# Recognition of an IS66 transposase protein by a minibinder

The target is a transposase IS66 zinc-finger binding domain-containing protein from an unclassified Pseudovibrio, possibly just one domain of it.

Target sequence: MENRPVTLADLKELDAPVRAHCNNCQNADYVSTEGMPEDTIVIYIARKLRCSRCGSKDVTSRPCYQHMVPQHPQETSQR

Starting binder, 80 residues: DASARIYSFSHGKFDVYLIYFNDDGREYRMVFFVNRKTGRAIIIPDAPVSLDVQEALRDYLRDNGYDRLADFMQAYIDAQ

Computed backbone of the complex, before any changes:
């Protein structure tokens, strides 16, 4: 059975945006998902992108959750 | 050898576990979003991870007493 990657439907539940990162120049920005089907696989969005700064095709797209992380997250001692 | 740092916090209806897993000299980051009402998890790896790494994290979690997180990791493995 194939691994089920994260989709835009999943990100809607999480209230999380998509962020693209260029592996060549480290430029990063949010990606508009307006008009994309809910079953769109987040990591495949990058296949349609080029870095706006350097033109590289070596771009990744991922869910962004950094805004959810508190300034001082507590390391869990829960076992 | 394997080790991890695990941080937890709340976001909306989710308990969130941010995991920095070190295995064989490489660091992997994974986030578990656990719905408090249903008890189900959405797992988001920061980058694609091999089955070997997934199994190593499951084993680490189980061996170190994080049984609920290990169960979520096992379900993720089973879905592949």
């Amino acid at each position: 059975m194939e691994n089920r990657p994260v989709t835009l439907a999943d990100l809607k539940e999480l209230d999380a945006p998509v962020r693209a990162h260029c592996n060549n120049c480290q430029n990063a920005d949010y990606v508009s998902t307006e008009g994309m089907p809910e079953d769109t696989i987040v990591i495949y969005i990058a296949r349609k992108l080029r870095c706006s700064r350097c033109g590289s095709k070596d771009v990744t797209s991922r869910p962004c959750y950094q805004h959810m992380v508190p300034q001082h997250p507590q390391e869990t001692s829960q076992r | 050898d394997a080790s991890a740092r695990i941080y937890s916090f709340s976001h909306g209806k989710f308990d969130v576990y941010l995991i920095y897993f070190n295995d064989d000299g490489r660091e992997y980051r994974m986030v578990f979003f656990v719905n408090r009402k249903t008890g189900r998890a959405i797992i988001i790896p920061d980058a694609p991870v091999s089955l070997d790494v997934q199994e190593a994290l499951r084993d680490y979690l189980r061996d170190n007493g994080y049984d609920r997180l290990a169960d979520f990791m096992q379900a993720y493995i089973d879905a592949q």

The site has two main parts. The target's tail, around Pro73 to Thr76, runs alongside the binder's first strand and pairs with it through backbone hydrogen bonds. A largely nonpolar patch, including target Val6, Leu14, Pro63, Tyr65 and Met68, meets side chains from the binder's strands. All structures and binding outcomes here come from prediction rather than measurement.

## Trial 1: K13L/I43D/N64G

With K13L/I43D/N64G, predicted binding goes down. Beforehand, binder Lys13 lies against target Glu13, binder Ile43 grazes target Val6, and binder Asn64 makes a backbone hydrogen bond to target Arg79. The variant cannot be placed reliably. Removing a positive charge beside a glutamate or putting aspartate in a nonpolar stretch of strand could each be costly.

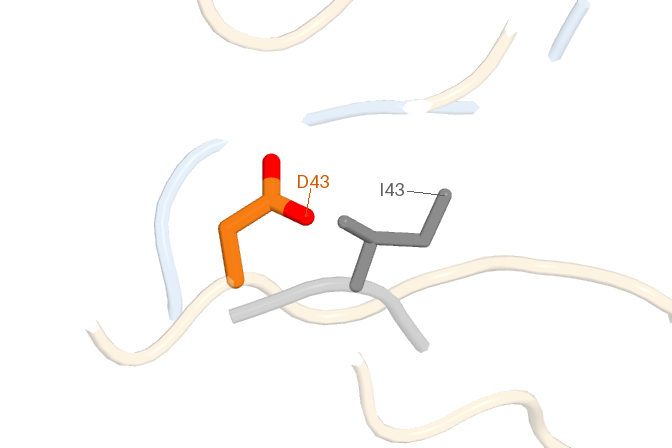
Binder swap I43D, with no target residue near enough to draw; close-ups show old side chains in gray, new ones in orange and target residues in blue. The close-ups each come from a single predicted structure, whose polar contacts are dashed; the discussion ignores those that don't recur across predictions.

## Trial 2: F33Y/Y66F/Q80E

In the F33Y/Y66F/Q80E variant, the modelled interaction is weakened. Binder Phe33, on the third strand, originally sits among target Leu14, Tyr65 and Met68, while binder Tyr66 meets the tail and binder Gln80 has no regular partner. A hydroxyl may be unwelcome in the nonpolar patch, but no dependable complex emerges to show this.

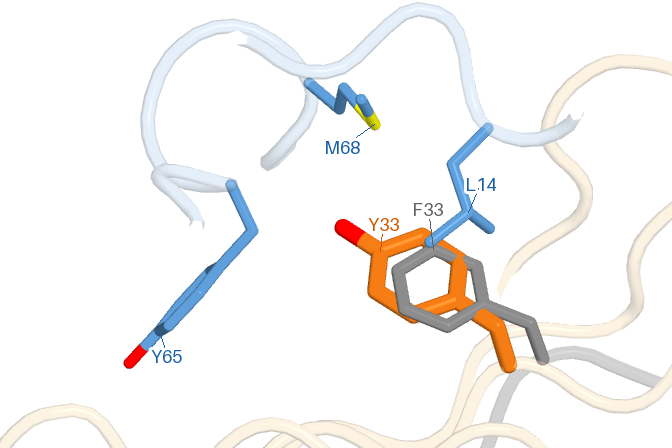
Binder swap F33Y with target Leu14, Tyr65 and Met68.

## Trial 3: I44R/A47L/N64S

In the I44R/A47L/N64S variant, predicted recognition is poorer than in the starting design. Binder Ile44, on the fourth strand, rests on target Val6 and Pro63, which offer nothing to balance an arginine's charge. That mismatch is a plausible cause, although the variant's placement is uncertain and the other swaps may contribute.

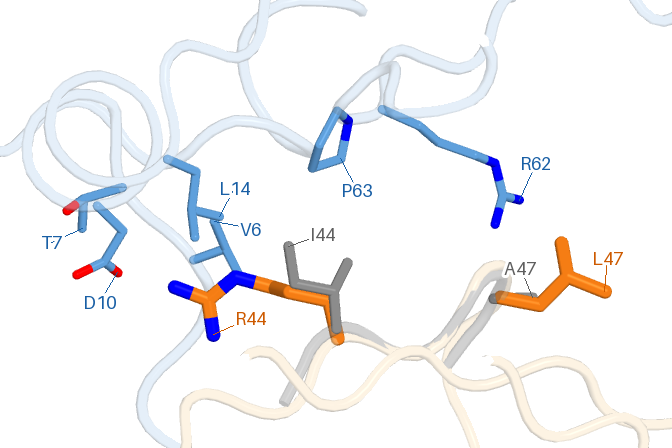
Binder swaps I44R/A47L laid onto the earlier pose, with target Val6, Thr7, Asp10, Leu14, Arg62 and Pro63.

## Trial 4: Y17W/F33L/Y66F

With Y17W/F33L/Y66F, binding is expected to fall. Binder Tyr17 only brushes target Gln78, whereas binder Phe33 is well engaged in the nonpolar patch. Leucine keeps the hydrophobic character but may fit that spot less well than a flat ring. Without a trustworthy pose, the cause stays open.

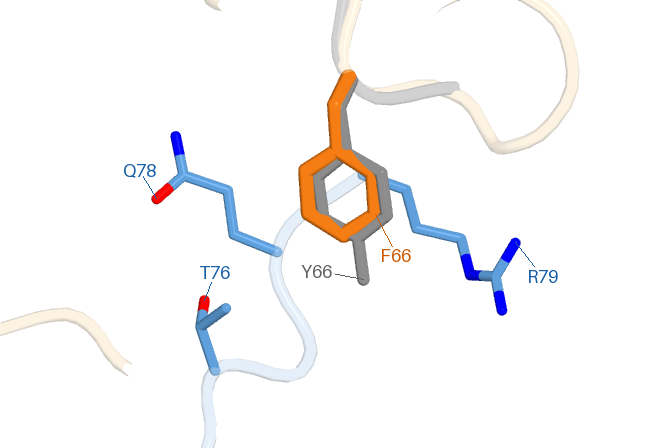
Binder swap Y66F laid onto the earlier pose, with target Thr76, Gln78 and Arg79.

## Trial 5: Y66F

In the Y66F variant, the computed interaction is essentially preserved. Without its hydroxyl, this binder loop residue moves from target Gln78 and Arg79 to Thr76 and Gln78. The hydroxyl seems dispensable, so this swap alone is unlikely to explain trials 2 and 4. It is not adopted here.

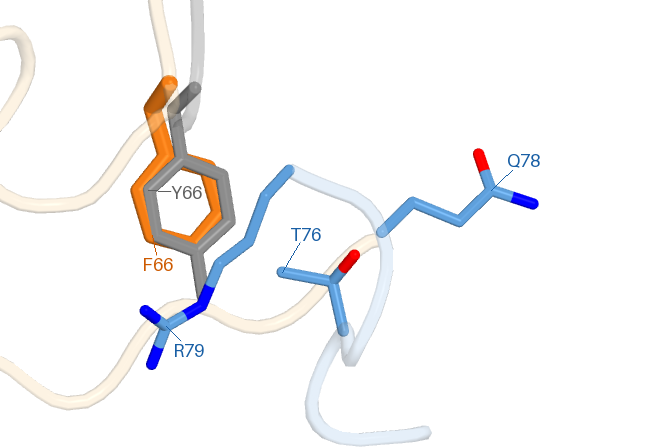
Binder swap Y66F with target Thr76, Gln78 and Arg79.

## Trial 6: S8T

In the S8T variant, predicted recognition about equals that of the starting design. Binder position 8 pairs with target Gln74 backbone to backbone, a bond that serine and threonine both make. The added methyl group appears to matter little by itself, and the starting design stays.

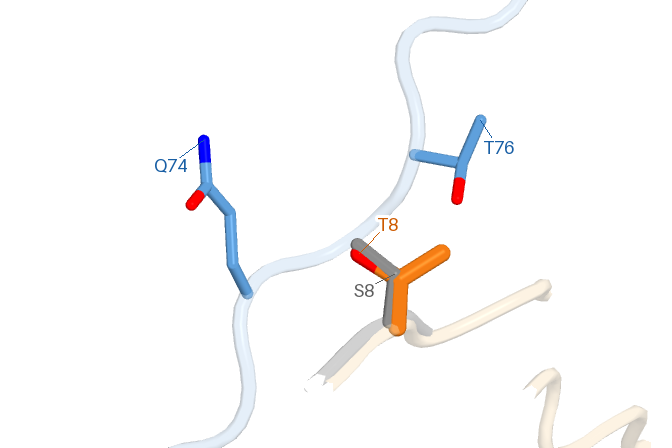
Binder swap S8T with target Gln74 and Thr76.

## Trial 7: K13R/I42T/Y66E

With K13R/I42T/Y66E, predicted binding drops. The binder keeps a positive charge at position 13, but threonine offers target Leu14 less nonpolar surface than binder Ile42 does, and glutamate replaces the ring beside the target's tail. Either loss might matter; the variant adopts no clear pose.

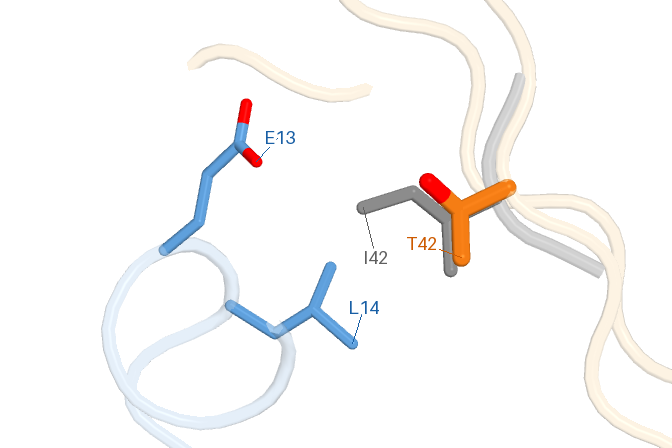
Binder swap I42T laid onto the earlier pose, with target Glu13 and Leu14.

## Trial 8: F33A/G65D/Y66H

In the F33A/G65D/Y66H variant, the modelled interaction is roughly preserved. Binder Ala33 just reaches target Leu14, binder His66 skims target Ser77 to Arg79, and binder Asp65 finds no lasting partner. Binder Asp46 gains packing against target Tyr65, while some contacts with the tail lapse. The contacts do not explain why losing the ring at position 33 is tolerated. The swaps are not kept.

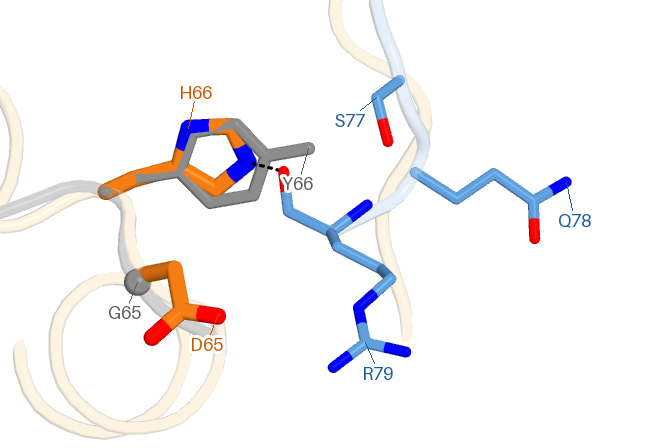
Binder swaps G65D/Y66H with target Ser77, Gln78 and Arg79, the old binder laid onto the new pose.

## Trial 9: Y7F/S8T/Y66F

In the Y7F/S8T/Y66F variant, predicted recognition improves over the starting design. Binder Phe7 covers target Pro73, Gln74 and Glu75 as tyrosine did, binder Thr8 keeps the backbone pairing, and binder Phe66 meets target Thr76 and Gln78. Binder Arg5 now lies against the oppositely charged target Glu75, though the hydrogen bond to target Arg79 goes.

S8T and Y66F are each neutral alone, so the gain may come from Y7F or from the combination. All three pass into the best design so far.

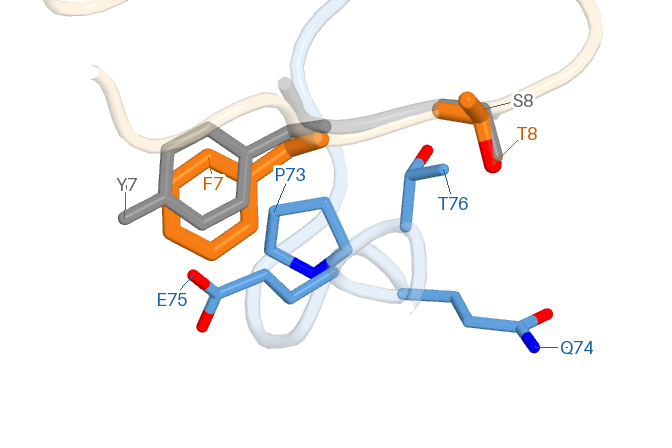
Binder swaps Y7F/S8T with target Pro73, Gln74, Glu75 and Thr76.

## Trial 10: R5H/I42L/N64V

With R5H/I42L/N64V, computed binding goes down. Binder Arg5 has a salt bridge to target Glu75 that a shorter, mostly neutral histidine is unlikely to keep. The swaps also reshape binder Ile42, against target Asp10 and Leu14, and binder Asn64, against target Gln78. No reliable pose helps to separate these effects.

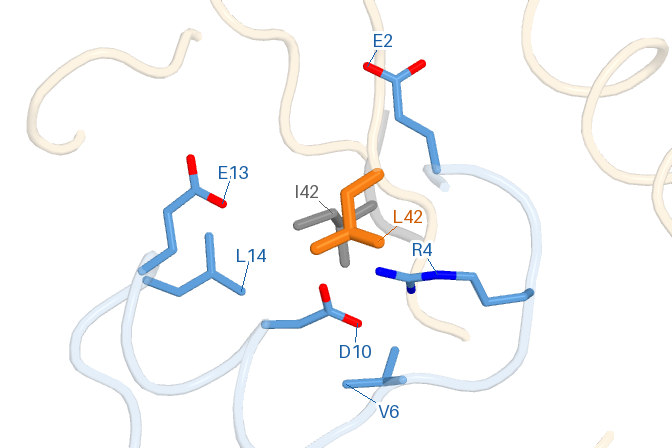
Binder swap I42L with target Glu2, Arg4, Val6, Asp10, Glu13 and Leu14.

## Trial 11: F7Y/S10N/H11Y

In the F7Y/S10N/H11Y variant, the predicted interaction is weakened. Binder Tyr7 loses target Gln74, and binder Arg5 no longer leans on target Glu75. Binder Tyr11 still touches target Met68 but lacks histidine's hydrogen bond to the backbone of target Leu14. Binder position 10 stays unengaged. Together, these changes suggest a looser fit along the first strand.

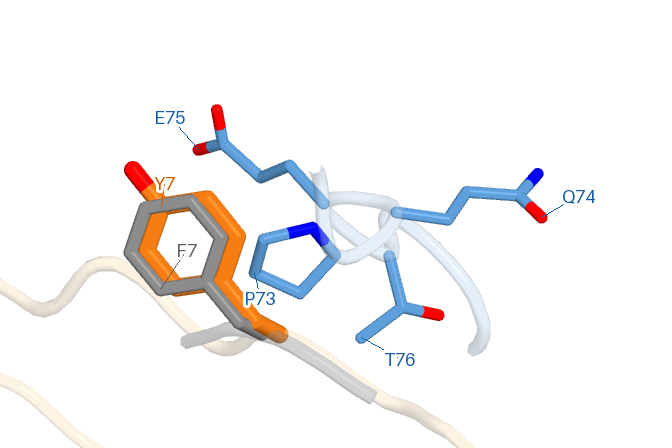
Binder swap F7Y with target Pro73, Gln74, Glu75 and Thr76.

## Trial 12: R29Y/F33I/N64L

In the R29Y/F33I/N64L variant, modelled recognition is poorer than in the best design so far. Binder Ile33 retains target Leu14 and Met68 but loses Tyr65, and binder Leu64 gives up target Gln78. Binder Arg40 also comes near the like-charged target Arg4. New hydrogen bonds, including one from binder Tyr29 to target Tyr65, apparently do not compensate.

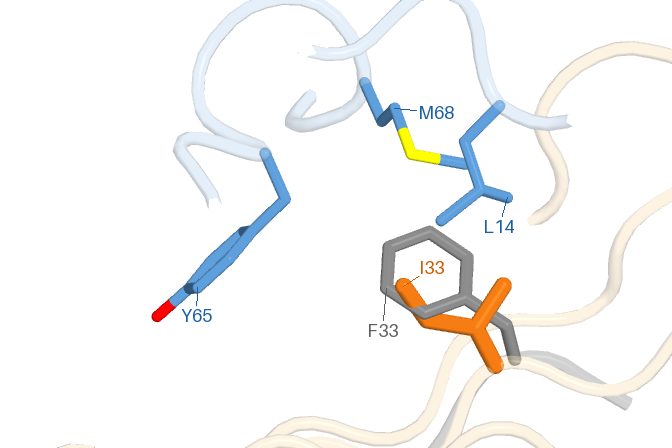
Binder swap F33I with target Leu14, Tyr65 and Met68.

## Trial 13: D46E/S50Q/Y76N

With D46E/S50Q/Y76N, predicted binding goes up. Binder Glu46 keeps the loop's backbone hydrogen bond to target Arg62, though not aspartate's salt bridge. Binder Gln50 grazes target Met1, and binder Asn76, in the second helix, reaches target Arg4. Binder Pro48 and Gln54 settle against target Glu2 and Asn3, respectively, and binder Asn35 hydrogen-bonds to target Glu13.

Broader engagement of the target's N-terminus may outweigh the lost salt bridge. The three swaps are carried forward together.

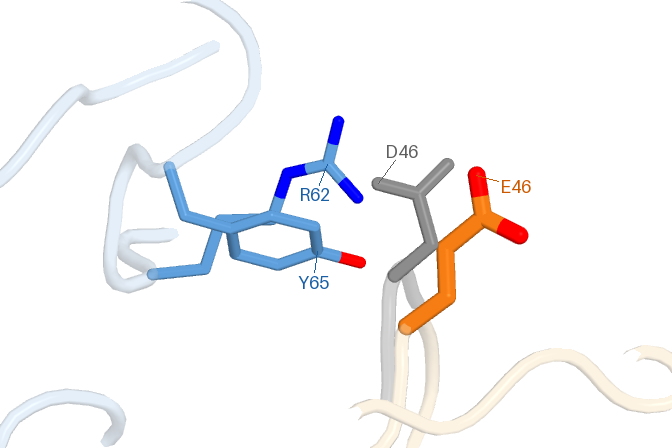
Binder swap D46E with target Arg62 and Tyr65.

## Trial 14: F33M

In the F33M variant, the computed interaction is greatly weakened. Binder Phe33 spans target Leu14, Tyr65 and Met68; with methionine, no convincing complex forms. A flexible chain may fit this space badly. Loss of the ring cannot be the whole explanation, since alanine is tolerated in the different background of trial 8.

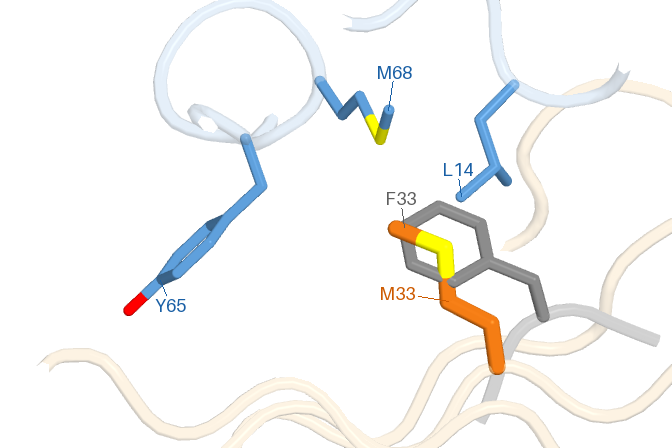
Binder swap F33M with target Leu14, Tyr65 and Met68.

## Trial 15: N22D/F72N/Q80S

In the N22D/F72N/Q80S variant, predicted recognition improves over the best design so far. Binder positions 22 and 72 have no consistent target contact before or after, and the binder's terminal Ser80 meets target Asn3 as glutamine did. Binder Val49 gains contact with that same asparagine, while binder Phe7 loses target Gln74 and binder Asn35 loses its bond to target Glu13. These mixed changes do not clearly explain the gain. All three swaps are kept.

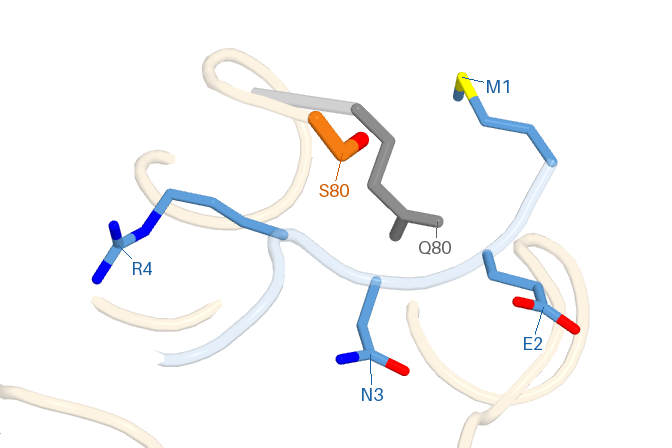
Binder swap Q80S with target Met1, Glu2, Asn3 and Arg4.

## Trial 16: F7Y/H11R/F14K

With F7Y/H11R/F14K, predicted binding falls sharply. Binder His11 ordinarily rests on target Met68, and binder Phe14 on target Glu13 and Leu14. The variant has no credible placement. Two long, charged side chains probably suit this mostly nonpolar surface poorly despite the nearby glutamate, and the restored hydroxyl at binder position 7 may add to the cost.

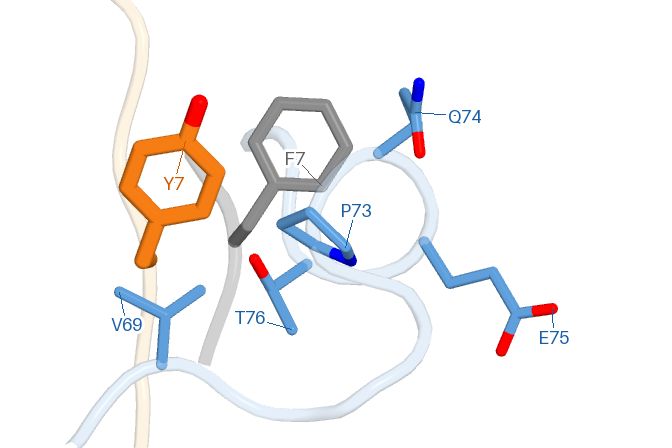
Binder swap F7Y with target Val69, Pro73, Gln74, Glu75 and Thr76.

## Trial 17: F33W

In the F33W variant, the modelled interaction is strengthened. Binder Trp33 keeps phenylalanine's partners, target Leu14, Tyr65 and Met68. Binder Ile44 now also reaches target Tyr65 and binder Phe7 regains target Gln74, while binder Leu18 leaves target Val69. The broader indole ring plausibly covers the patch more fully. Made alone, this swap earns the credit and is carried forward.

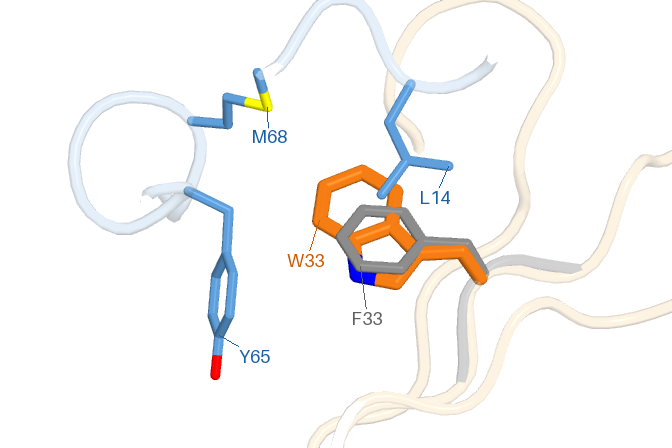
Binder swap F33W with target Leu14, Tyr65 and Met68.

## Trial 18: F9Y/Q50K/F66Y

In the F9Y/Q50K/F66Y variant, predicted recognition is far poorer than in the best design so far. The pose shifts, and binder position 9 exchanges target Val69 and Pro70 for Met68. Binder Lys50 lacks glutamine's hydrogen bonds to target Glu2 and the Met1 backbone, binder Tyr66 leaves target Thr76, and the first strand sheds other packing. Disruption at both ends of the target chain may explain the size of the loss, though no single swap can be blamed.

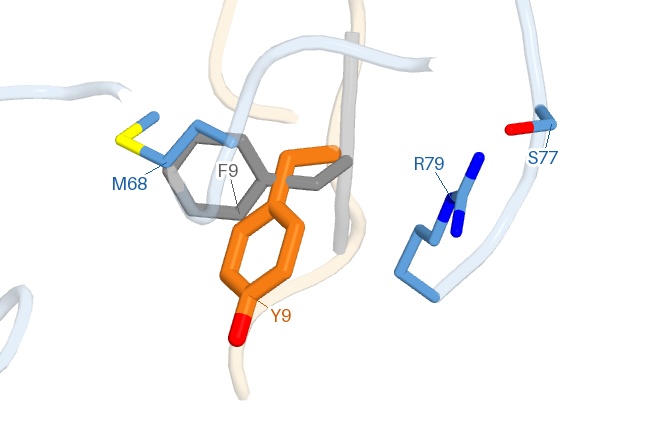
Binder swap F9Y with target Met68, Ser77 and Arg79, the old binder laid onto the new pose.

## The resulting design

The overall best is the design from trial 17, which carries Y7F/S8T/N22D/F33W/D46E/S50Q/Y66F/F72N/Y76N/Q80S. It is predicted to bind far better than the starting design, and its interface is modelled with confidence.

Final binder: DASARIFTFSHGKFDVYLIYFDDDGREYRMVFWVNRKTGRAIIIPEAPVQLDVQEALRDYLRDNGFDRLADNMQANIDAS

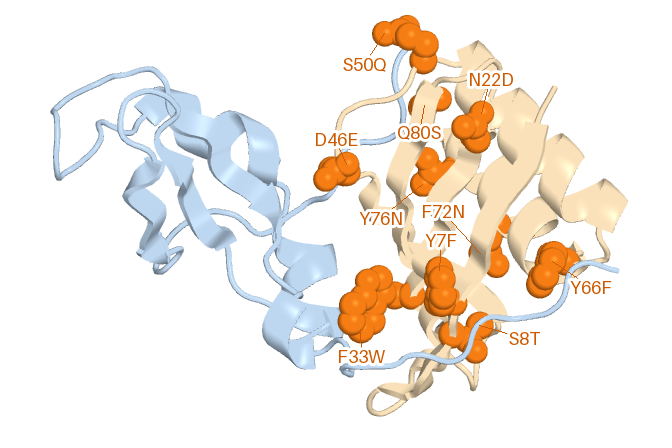
The whole final complex, with the target in pale blue, the binder in pale orange and side chains that differ from the start as orange spheres.

## What this target wants from a binder

Along the target's tail, the predictions favor a strand whose backbone pairs with target Gln74 and Thr76, here through binder positions 8 and 6. The binder supports this pairing with Arg5 opposite target Glu75 and with phenylalanines at 7, 9 and 66.

Over the patch around target Leu14, Tyr65 and Met68, they favor nonpolar cover from binder Phe14, Val31, Ile42 and Ile44, with His11 alongside. Binder position 33 has the clearest preference: in single swaps, tryptophan beats phenylalanine, and methionine falls far behind.

At the target's N-terminus, they favor backbone hydrogen bonds from binder Val49 and Leu51, accompanied by neutral polar residues such as binder Gln50, Gln54, Asn76 and Ser80.

The firmest thing to avoid is methionine at binder position 33. More tentatively, because these swaps come in groups, the predictions disfavor charged residues at binder positions 11, 14, 43, 44 and 50, tyrosine at 7 or 9, tyrosine, leucine or isoleucine at 33, and replacement of binder Arg5 or Ile42.